A protein surface that mixes greasy patches with charges of both signs is awkward to bind. The site here, on the Cys-tRNA(Pro)/Cys-tRNA(Cys) deacylase from Aerococcus, is one of these. Leucines and valines on its strands and helices offer nonpolar surface to cover, while lysines, arginines, aspartates and glutamates crowd the surrounding loops. A binder must bury the first group without stranding the second, and it must also satisfy the exposed backbone groups between them. The enzyme removes cysteine wrongly attached to tRNA(Pro). Every structure and effect described here is computed by a structural model; the effects are plausible predictions, and none has been verified by experiment.

Target sequence: MSKKHKKTNAMRLLDQAKIPYEEAIIPYRDGSFQPQAGKSSYKTLVARSHDHEIIVFVIPLDQELDLKQCARVINSKRVELVHVKELLDLTGYVRGGCSPLGMKKKYRTWYNDSCLEEEKIFVSAGERGKQIGLDPKALIEVTQGKVDHLIR
Starting binder sequence: SEEREEQIRILIRKLAFLLLTDEDTQYALANVRQAMEDGDGDNPAFQAFLEIYEAAKEMKENVEDYTLDDFYALKAEFDRLLAAAQEVLEAEQ

This is the structural model for those sequences.
């Protein structure tokens, strides 16, 4: 018996762009999702520049963002991550479900250059416990993103 | 049994990975590092959080040295220190 699966804004955006993606459902346990062995998972971090611009950074899940490097990359004096409590208001996504795709407002988006070495990377689908795997070049293009070195 | 011990090691590694990659952890980590580089380097809440973060990384890399009880003891302290660092970060905003 099949159950109709509700699509997120991120999934709808990819469908509209006719970009193929793989869905990965991560069981919710103890307030956290389980890692996907052998898959390149990327996290989405939302930052604020000195001039109050919101910028989105997408880096490997197990790496640390280098905020000084990010400031240089976006040509800003200073960059700070927003507080997690701001994520819903800024992006429309709840904690643990922040996707670079389908935010309620368009922000400049940067991807760590490591993603170009992968055939497929996984990002949040826009809902806790769900990820989508797709070609990083398609992801960068559909978000009008840029690529640089962002990690420590 | 060796099979049960291996399953426990796999579980500890997964749990430590989840703790380290949680969004609250990652946002706090980046902001704490930035604040310490900006001159708040002797704040005890920030130092304590970085220390427990490194302890969690060490546990993940050396799971054979730990038990599930060790992980849950670490997680309890990790959660407390994360909250303390977040309070300091919010007060500085």
């Amino acid at each position: 018996m099949s159950k109709k699966h509700k699509k997120t804004n991120a999934m709808r955006l990819l469908d509209q762009a006719k970009i193929p993606y793989e869905e990965a459902i991560i069981p919710y346990r103890d307030g956290s999702f389980q890692p996907q062995a052998g898959k390149s998972s990327y996290k989405t971090l939302v930052a604020r520049s000195h001039d109050h611009e919101i910028i989105v950074f997408v880096i490997p899940l197990d790496q640390e963002l280098d905020l000084k490097q990010c400031a240089r990359v976006i040509n800003s004096k200073r960059v700070e991550l927003v507080h997690v409590k701001e994520l819903l208001d800024l992006t429309g996504y709840v904690r643990g479900g922040c996707s670079p795709l389908g935010m309620k407002k368009k922000y400049r988006t940067w991807y760590n250059d490591s993603c170009l070495e992968e055939e497929k990377i996984f990002v949040s689908a826009g809902e806790r416990g769900k990820q989508i795997g797709l070609d990083p070049k398609a992801l960068i293009e559909v978000t009008q993103g840029k690529v640089d070195h962002l990690i420590r | 049994s060796e099979e049960r011990e291996e399953q426990i090691r796999i579980l500890i590694r997964k749990l430590a990975f989840l703790l380290l990659t949680d969004e609250d952890t990652q946002y706090a980590l980046a902001n704490v590092r930035q604040a310490m580089e900006d001159g708040d380097g002797d704040n005890p809440a920030f130092q304590a959080f970085l220390e427990i973060y490194e302890a969690a990384k060490e546990m993940k890399e050396n799971v054979e040295d730990y038990t599930l009880d060790d992980f849950y003891a670490l997680k309890a302290e990790f959660d407390r220190l994360l909250a303390a660092a977040q309070e300091v970060l919010e007060a500085e905003q």

The binder is a 93-residue bundle of four helices, and helix 2 supplies most of the contacts. Its Tyr27 covers the target's Leu45, Leu81, Val82, Val84 and Leu87, and its side chain hydrogen-bonds to the backbone of Val46. Nearby, binder Asn31 bonds to the backbone of Leu81. On helix 1, Phe17 and Leu18 lie against the loops around the target's Pro35 and Leu61. This design is the first baseline, and each variant below is compared with the best design so far.

The first variant carries p.Leu89Arg, on helix 4, and is expected to reduce affinity. In the baseline, Leu89 only grazes the target's His83. The model finds no reliable placement for Arg89, so the contacts don't explain the loss. The baseline stays.

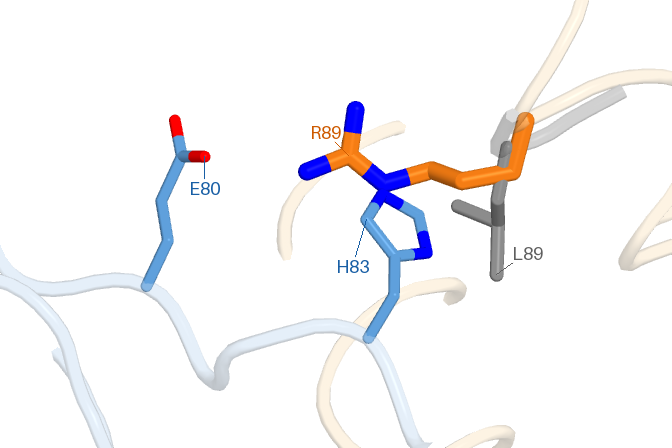
Close-up of p.Leu89Arg laid onto the earlier pose, with the old side chain gray, the new one orange, and target residues Glu80 and His83 blue. Here and below, any dashes link polar atoms that lie close in one sampled model; a bond that most other predictions lack is treated as absent in the text.

Next comes p.Phe17Lys + p.Asp22Arg, at helix 1 and the loop after it. The modelled interface improves greatly. Phe17 had packed on the target's Pro35 and Leu61; Lys17 lies on Asp62 instead. Asp22 hardly met the target, whereas the side chain of Arg22 hydrogen-bonds to the backbone of Asp30. A positive arginine probably suits this acidic neighbor, but the whole pose shifts and the mutations were made together, so neither earns sole credit. This variant becomes the baseline.

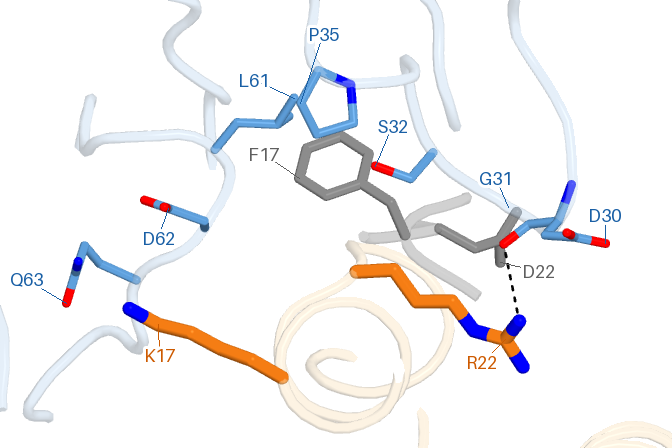
Close-up of p.Phe17Lys + p.Asp22Arg with target residues Asp30, Gly31, Ser32, Pro35, Leu61, Asp62 and Gln63.

The variant p.Leu18Glu + p.Glu92Gln is expected to reduce affinity by a wide margin. Leu18, on helix 1, had packed on the target's Pro35, while Glu92, on helix 4, had a backbone hydrogen bond to Lys85. Neither replacement keeps a steady contact. A charged glutamate is probably a poor substitute for leucine against a proline, though the two mutations can't be separated. The baseline holds.

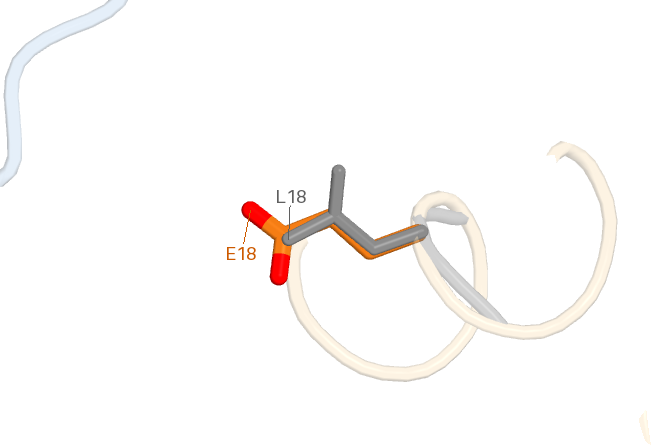
Close-up of p.Leu18Glu, the old binder laid onto the new pose, with no target residue near enough to be drawn.

With p.Asn31Ser + p.Glu92Ile, the modelled interface deteriorates severely. In the baseline, the Asn31 side chain, mid-helix 2, hydrogen-bonds to the backbone of the target's Val82 and Val84 and rests on His83. The variant has no trustworthy pose, so its new contacts can't be read. Serine may simply be too short to reach those backbone groups. The baseline is unchanged.

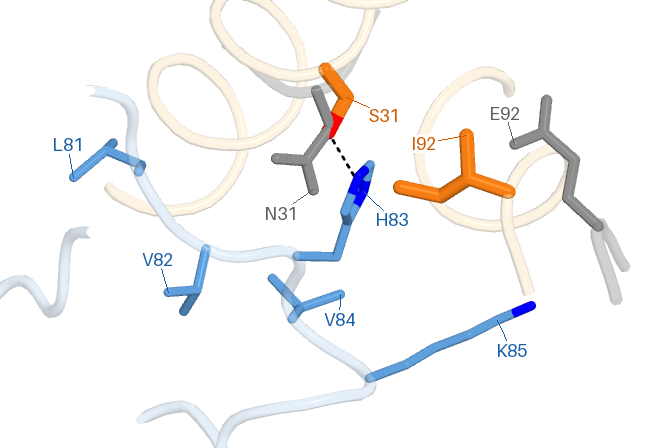
Close-up of p.Asn31Ser + p.Glu92Ile with target residues Leu81, Val82, His83, Val84 and Lys85.

Three mutations come together in p.Leu18Lys + p.Asp24Asn + p.Gln34Asn, and predicted affinity falls sharply. Lys18 leaves Pro35 for the target's Arg29, Asp30 and Gln34. On helix 2, Asn24 keeps a hydrogen bond to Arg95 but not Asp24's salt bridge. Asn34 trades Gln34's packing on Glu80 for packing on Leu67 and side-chain hydrogen bonds to Lys68 and the Val79 backbone. Placing Lys18 beside positive Arg29 may be part of the cost, but the blame can't be assigned. The baseline remains.

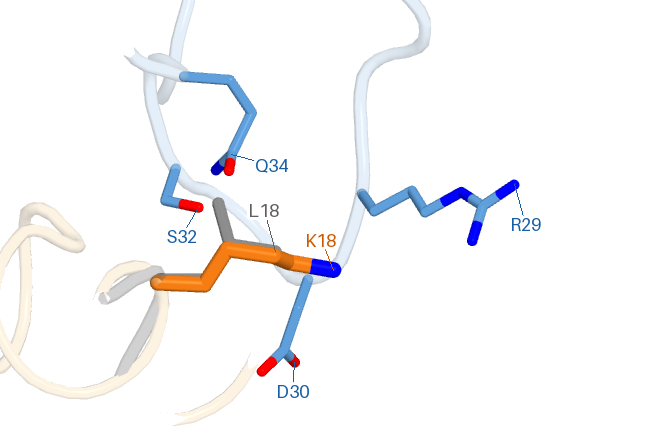
Close-up of p.Leu18Lys, the old binder laid onto the new pose, with target residues Arg29, Asp30, Ser32 and Gln34.

A single mutation, p.Thr21Gln, sits at the end of helix 1, and it is expected to reduce affinity strongly. Thr21 makes a backbone hydrogen bond to the target's Lys43 and packs on Asp62 and Gln63; Gln21 just brushes Ser32. The pose shifts, and Arg22 loses its bond to the Asp30 backbone. The likely problem is size, with glutamine too large for this close fit. The baseline carries on.

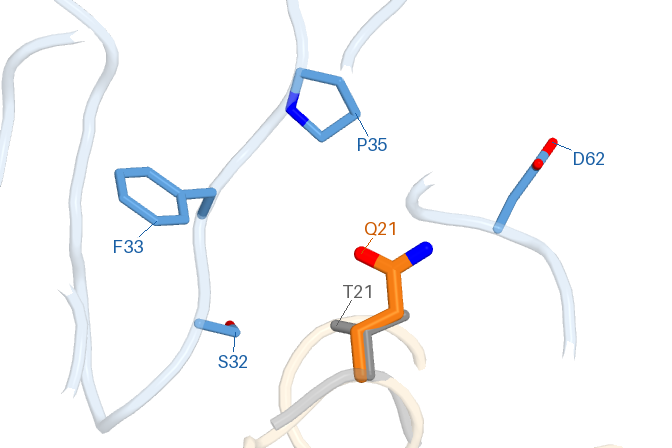
Close-up of p.Thr21Gln, the old binder laid onto the new pose, with target residues Ser32, Phe33, Pro35 and Asp62.

For p.Asn31Val + p.Gln86Tyr, the modelled interface again deteriorates greatly. Asn31 has the same backbone partners as before, Val82 and Val84, while Gln86 on helix 4 merely approaches the target's Arg95. No dependable pose emerges for either new side chain. Valine can't form a side-chain hydrogen bond, which plausibly hurts at position 31. The baseline is kept.

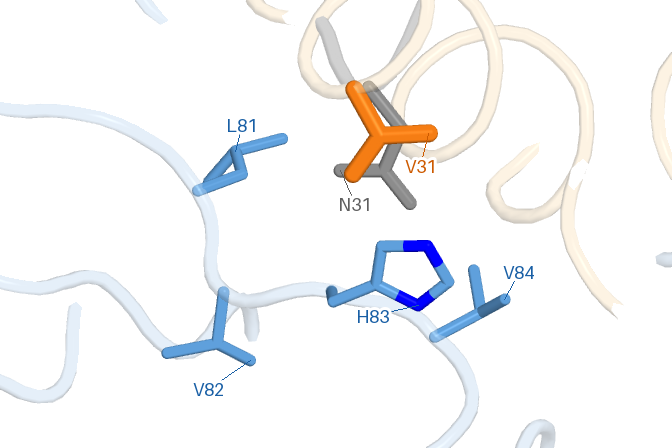
Close-up of p.Asn31Val laid onto the earlier pose, with target residues Leu81, Val82, His83 and Val84.

The variant p.Lys17Phe + p.Leu29Ile leaves predicted affinity about the same. Phe17 regains packing on the target's Pro35 and Leu61 while still touching Asp62, and Ile29, on helix 2, skims Glu64 just as Leu29 did. Thr21 gives up its backbone bond to Lys43 but gains a hydrogen bond to Ser32. Nonpolar packing by phenylalanine may roughly offset the loss of lysine's charge. The baseline keeps Lys17 and Leu29.

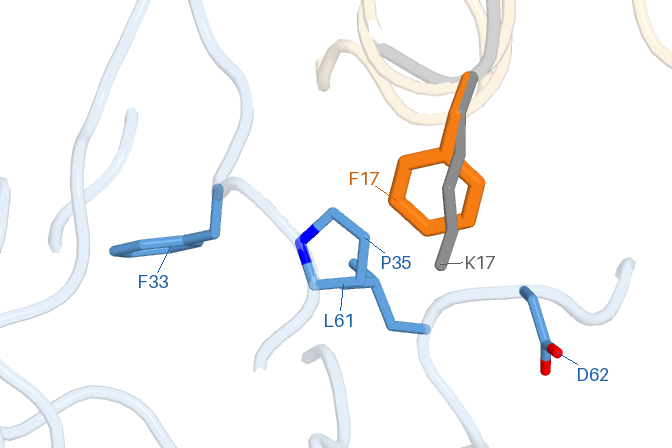
Close-up of p.Lys17Phe, the old binder laid onto the new pose, with target residues Phe33, Pro35, Leu61 and Asp62.

On helix 4, p.Glu90Asp is expected to enhance affinity. The gain is not obvious locally: Glu90's salt bridge with the target's Arg95 disappears, and Asp90 instead packs on Lys85 and makes a backbone hydrogen bond to it. Elsewhere, Tyr27 adds packing on Val82 and Leu89 on His83, but these contacts don't clearly account for the result. The variant is the new baseline.

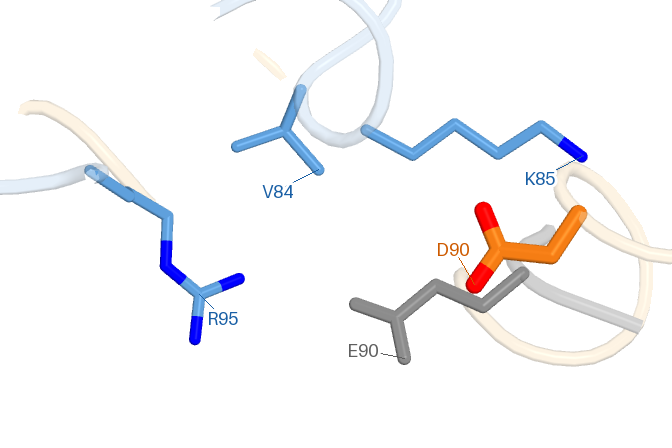
Close-up of p.Glu90Asp with target residues Val84, Lys85 and Arg95.

Back on helix 1, p.Lys17Phe + p.Leu18Ser makes the modelled interface deteriorate. Phe17 exchanges Lys17's salt bridge with the target's Asp62 for packing on Pro35 and Leu61. Ser18 drops Leu18's packing on Pro35 and comes only loosely near Ser32 and Gln34. A plausible reason is that Ser18 gives up nonpolar contact here without gaining a hydrogen bond. The baseline stands.

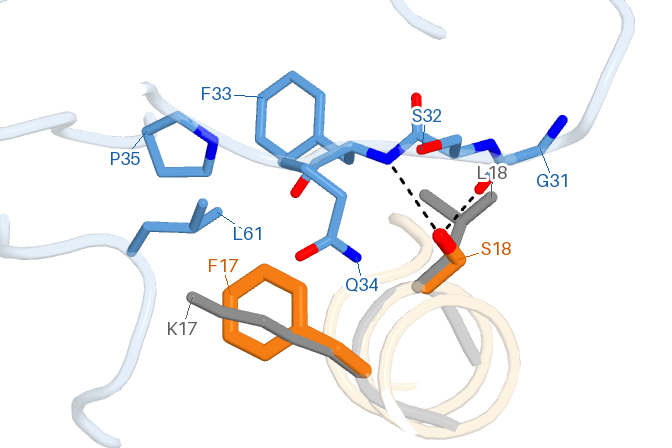
Close-up of p.Lys17Phe + p.Leu18Ser, the old binder laid onto the new pose, with target residues Gly31, Ser32, Phe33, Gln34, Pro35 and Leu61.

The triple variant p.Lys17Phe + p.Gln34Asn + p.Leu50Val improves the modelled interface. Phe17 again packs on the target's Pro35 and Leu61. Asn34 packs on Leu67, and its side chain hydrogen-bonds to Lys68 and the Val79 backbone, where Gln34 had only packed on Glu80. Position 50, on helix 3, has no steady target contact before or after. Asn34's added polar contacts may help, though they also appeared in the failed triple with Lys18, so credit stays shared. This is the new baseline.

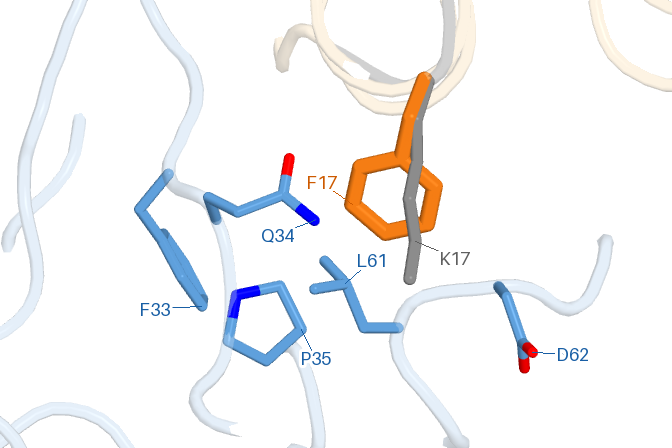
Close-up of p.Lys17Phe, the old binder laid onto the new pose, with target residues Phe33, Gln34, Pro35, Leu61 and Asp62.

In p.Leu18Ser + p.Gln26Ser, predicted affinity rises. Leu18 had packed on the target's Ser32 and Gln34; the Ser18 side chain now hydrogen-bonds to Gln34 and the Arg29 backbone. On helix 2, Ser26 preserves Gln26's hydrogen bond to Lys43. A small polar residue probably suits this polar loop when it can form such bonds, but the two mutations are not separated. The variant takes over as the baseline.

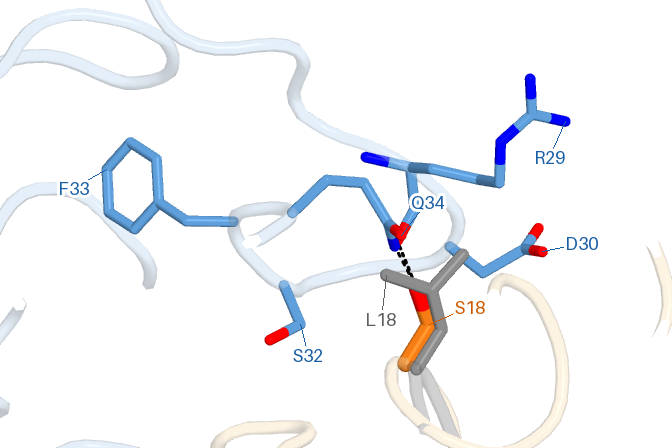
Close-up of p.Leu18Ser with target residues Arg29, Asp30, Ser32, Phe33 and Gln34.

Position 26 changes alone in p.Ser26Arg, which is expected to reduce affinity. Arg26 replaces the hydrogen bond to the target's Lys43 with packing on that residue, and its side chain bonds to the backbone of Leu61 and Gln63. Those added bonds evidently don't compensate in the model, perhaps because two positive charges now sit close together. The baseline is retained.

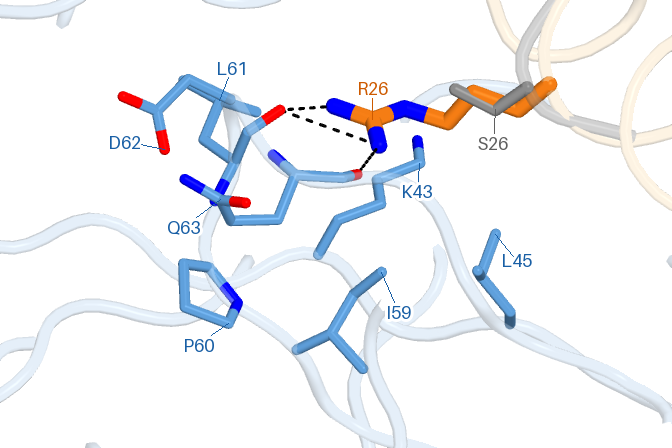
Close-up of p.Ser26Arg with target residues Lys43, Leu45, Ile59, Pro60, Leu61, Asp62 and Gln63.

Also on helix 2, p.Asp24Glu + p.Leu29Lys causes the modelled interface to deteriorate. Glu24 makes only marginal contact with the target's Val84 and Arg95, much as Asp24 did with Arg95. Lys29 forms a salt bridge with Glu64, which Leu29 had packed against. Yet binder Glu23 loses its salt bridge with Arg95, and Thr21 its packing on Leu61. The contacts don't settle which change matters most. The baseline survives.

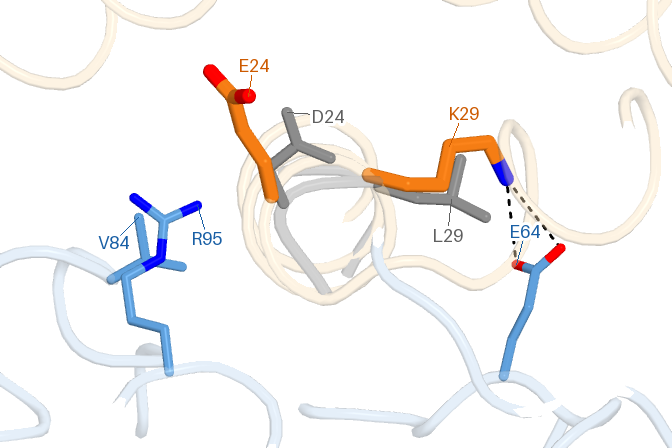
Close-up of p.Asp24Glu + p.Leu29Lys with target residues Glu64, Val84 and Arg95.

Two helix 2 asparagines change in p.Asn31Lys + p.Asn34Glu, and predicted affinity drops. Lys31 still packs on the target's Leu81 but loses the hydrogen bond to its backbone. Glu34 touches Leu67 and Lys68 without Asn34's bonds to Lys68 and the Val79 backbone. Losing these polar contacts is the likeliest cause, with the share of each position unknown. The baseline is unaltered.

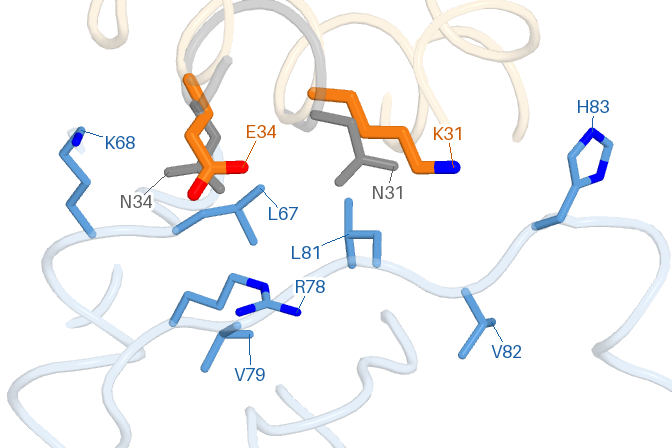
Close-up of p.Asn31Lys + p.Asn34Glu with target residues Leu67, Lys68, Arg78, Val79, Leu81, Val82 and His83.

The variant p.Lys14Val + p.Tyr27Met is expected to reduce affinity greatly. On helix 1, Val14 still packs on the target's Gln34 but lacks the backbone hydrogen bond made at Lys14. Met27 covers much of the same nonpolar patch, yet loses Leu45 and the side-chain bond to the Val46 backbone. Methionine has neither an aromatic ring nor a hydroxyl, a probable though not isolated reason. The baseline persists.

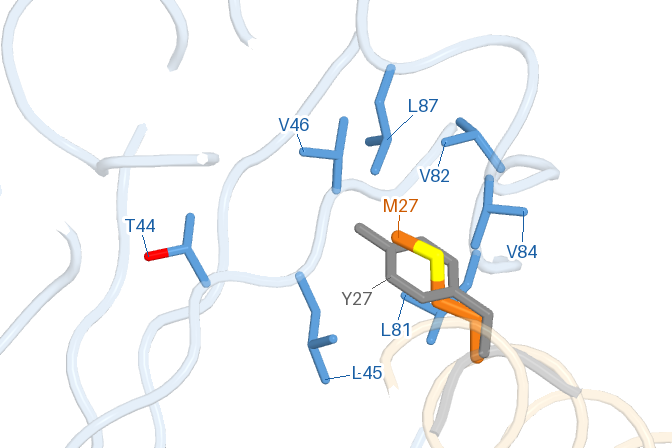
Close-up of p.Tyr27Met with target residues Thr44, Leu45, Val46, Leu81, Val82, Val84 and Leu87.

With p.Asp90Thr, predicted affinity is essentially unchanged. Asp90 hydrogen-bonds to the target's His83, while Thr90 scarcely reaches it. That bond therefore seems to contribute little in the model. The baseline keeps Asp90.

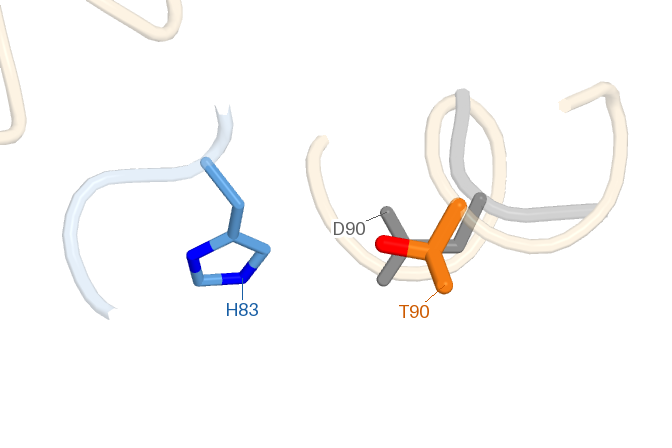
Close-up of p.Asp90Thr with target residue His83.

The asparagine pair changes differently in p.Asn31Arg + p.Asn34Ala, and the modelled interface deteriorates. Arg31 packs on the target's Leu81 but doesn't bond to its backbone; Ala34 keeps Leu67 and loses both Lys68 and the Val79 backbone. Alanine's side chain has no polar group to replace those bonds, a likely contributor. The baseline is not replaced.

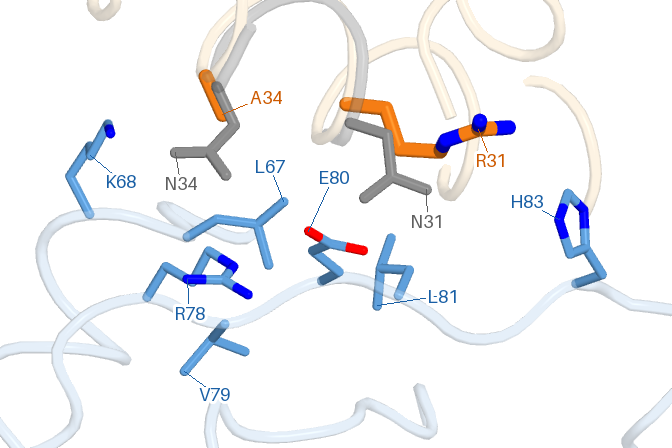
Close-up of p.Asn31Arg + p.Asn34Ala with target residues Leu67, Lys68, Arg78, Val79, Glu80, Leu81 and His83.

The best design overall is therefore the baseline set by p.Leu18Ser + p.Gln26Ser, predicted to bind far better than the start. It also carries Arg22, Asn34, Val50 and Asp90, with Phe17 restored.

Final binder sequence: SEEREEQIRILIRKLAFSLLTREDTSYALANVRNAMEDGDGDNPAFQAFVEIYEAAKEMKENVEDYTLDDFYALKAEFDRLLAAAQEVLDAEQ

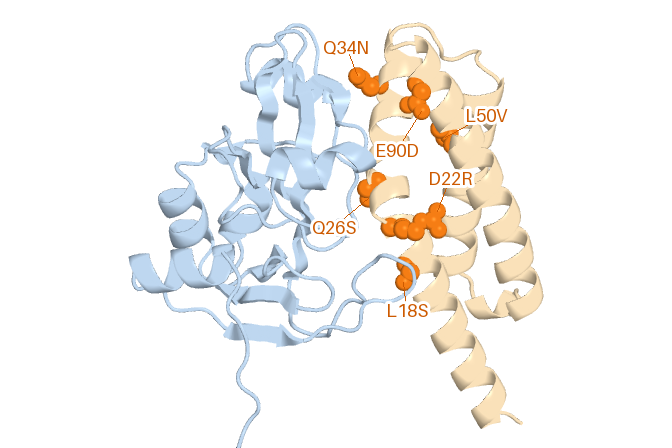
The whole final complex, target pale blue and binder pale orange, with side chains that differ from the start shown as orange spheres.

The predictions favor a binder that lays helix 2 across the target's nonpolar patch and meets the polar groups around it. Position 27 appears to want tyrosine, which covers Leu45, Leu81, Val82, Val84 and Leu87 and bonds to the Val46 backbone. Position 31 favors asparagine: serine, valine, lysine and arginine all appear in weaker variants, though always with a partner mutation. Asparagine also looks suitable at 34, where it reaches Lys68 and the Val79 backbone, but its benefit was never isolated.

On helix 1, a compact threonine at 21 is strongly favored over glutamine. Phenylalanine at 17 suits Pro35 and Leu61, though lysine is workable. Position 18 depends on its surroundings: serine helps in one pairing and not in another, while glutamate and lysine appear only in much weaker variants. Arginine at 22 is promising beside Asp30, but untested alone.

Near Lys43, position 26 favors a small polar side chain over arginine. At position 90, aspartate is preferred to glutamate, and threonine does about as well. The main things to avoid are a bulky side chain at 21, a positive charge against Lys43, and any replacement at 31 or 34 that gives up hydrogen bonds to the strand backbone.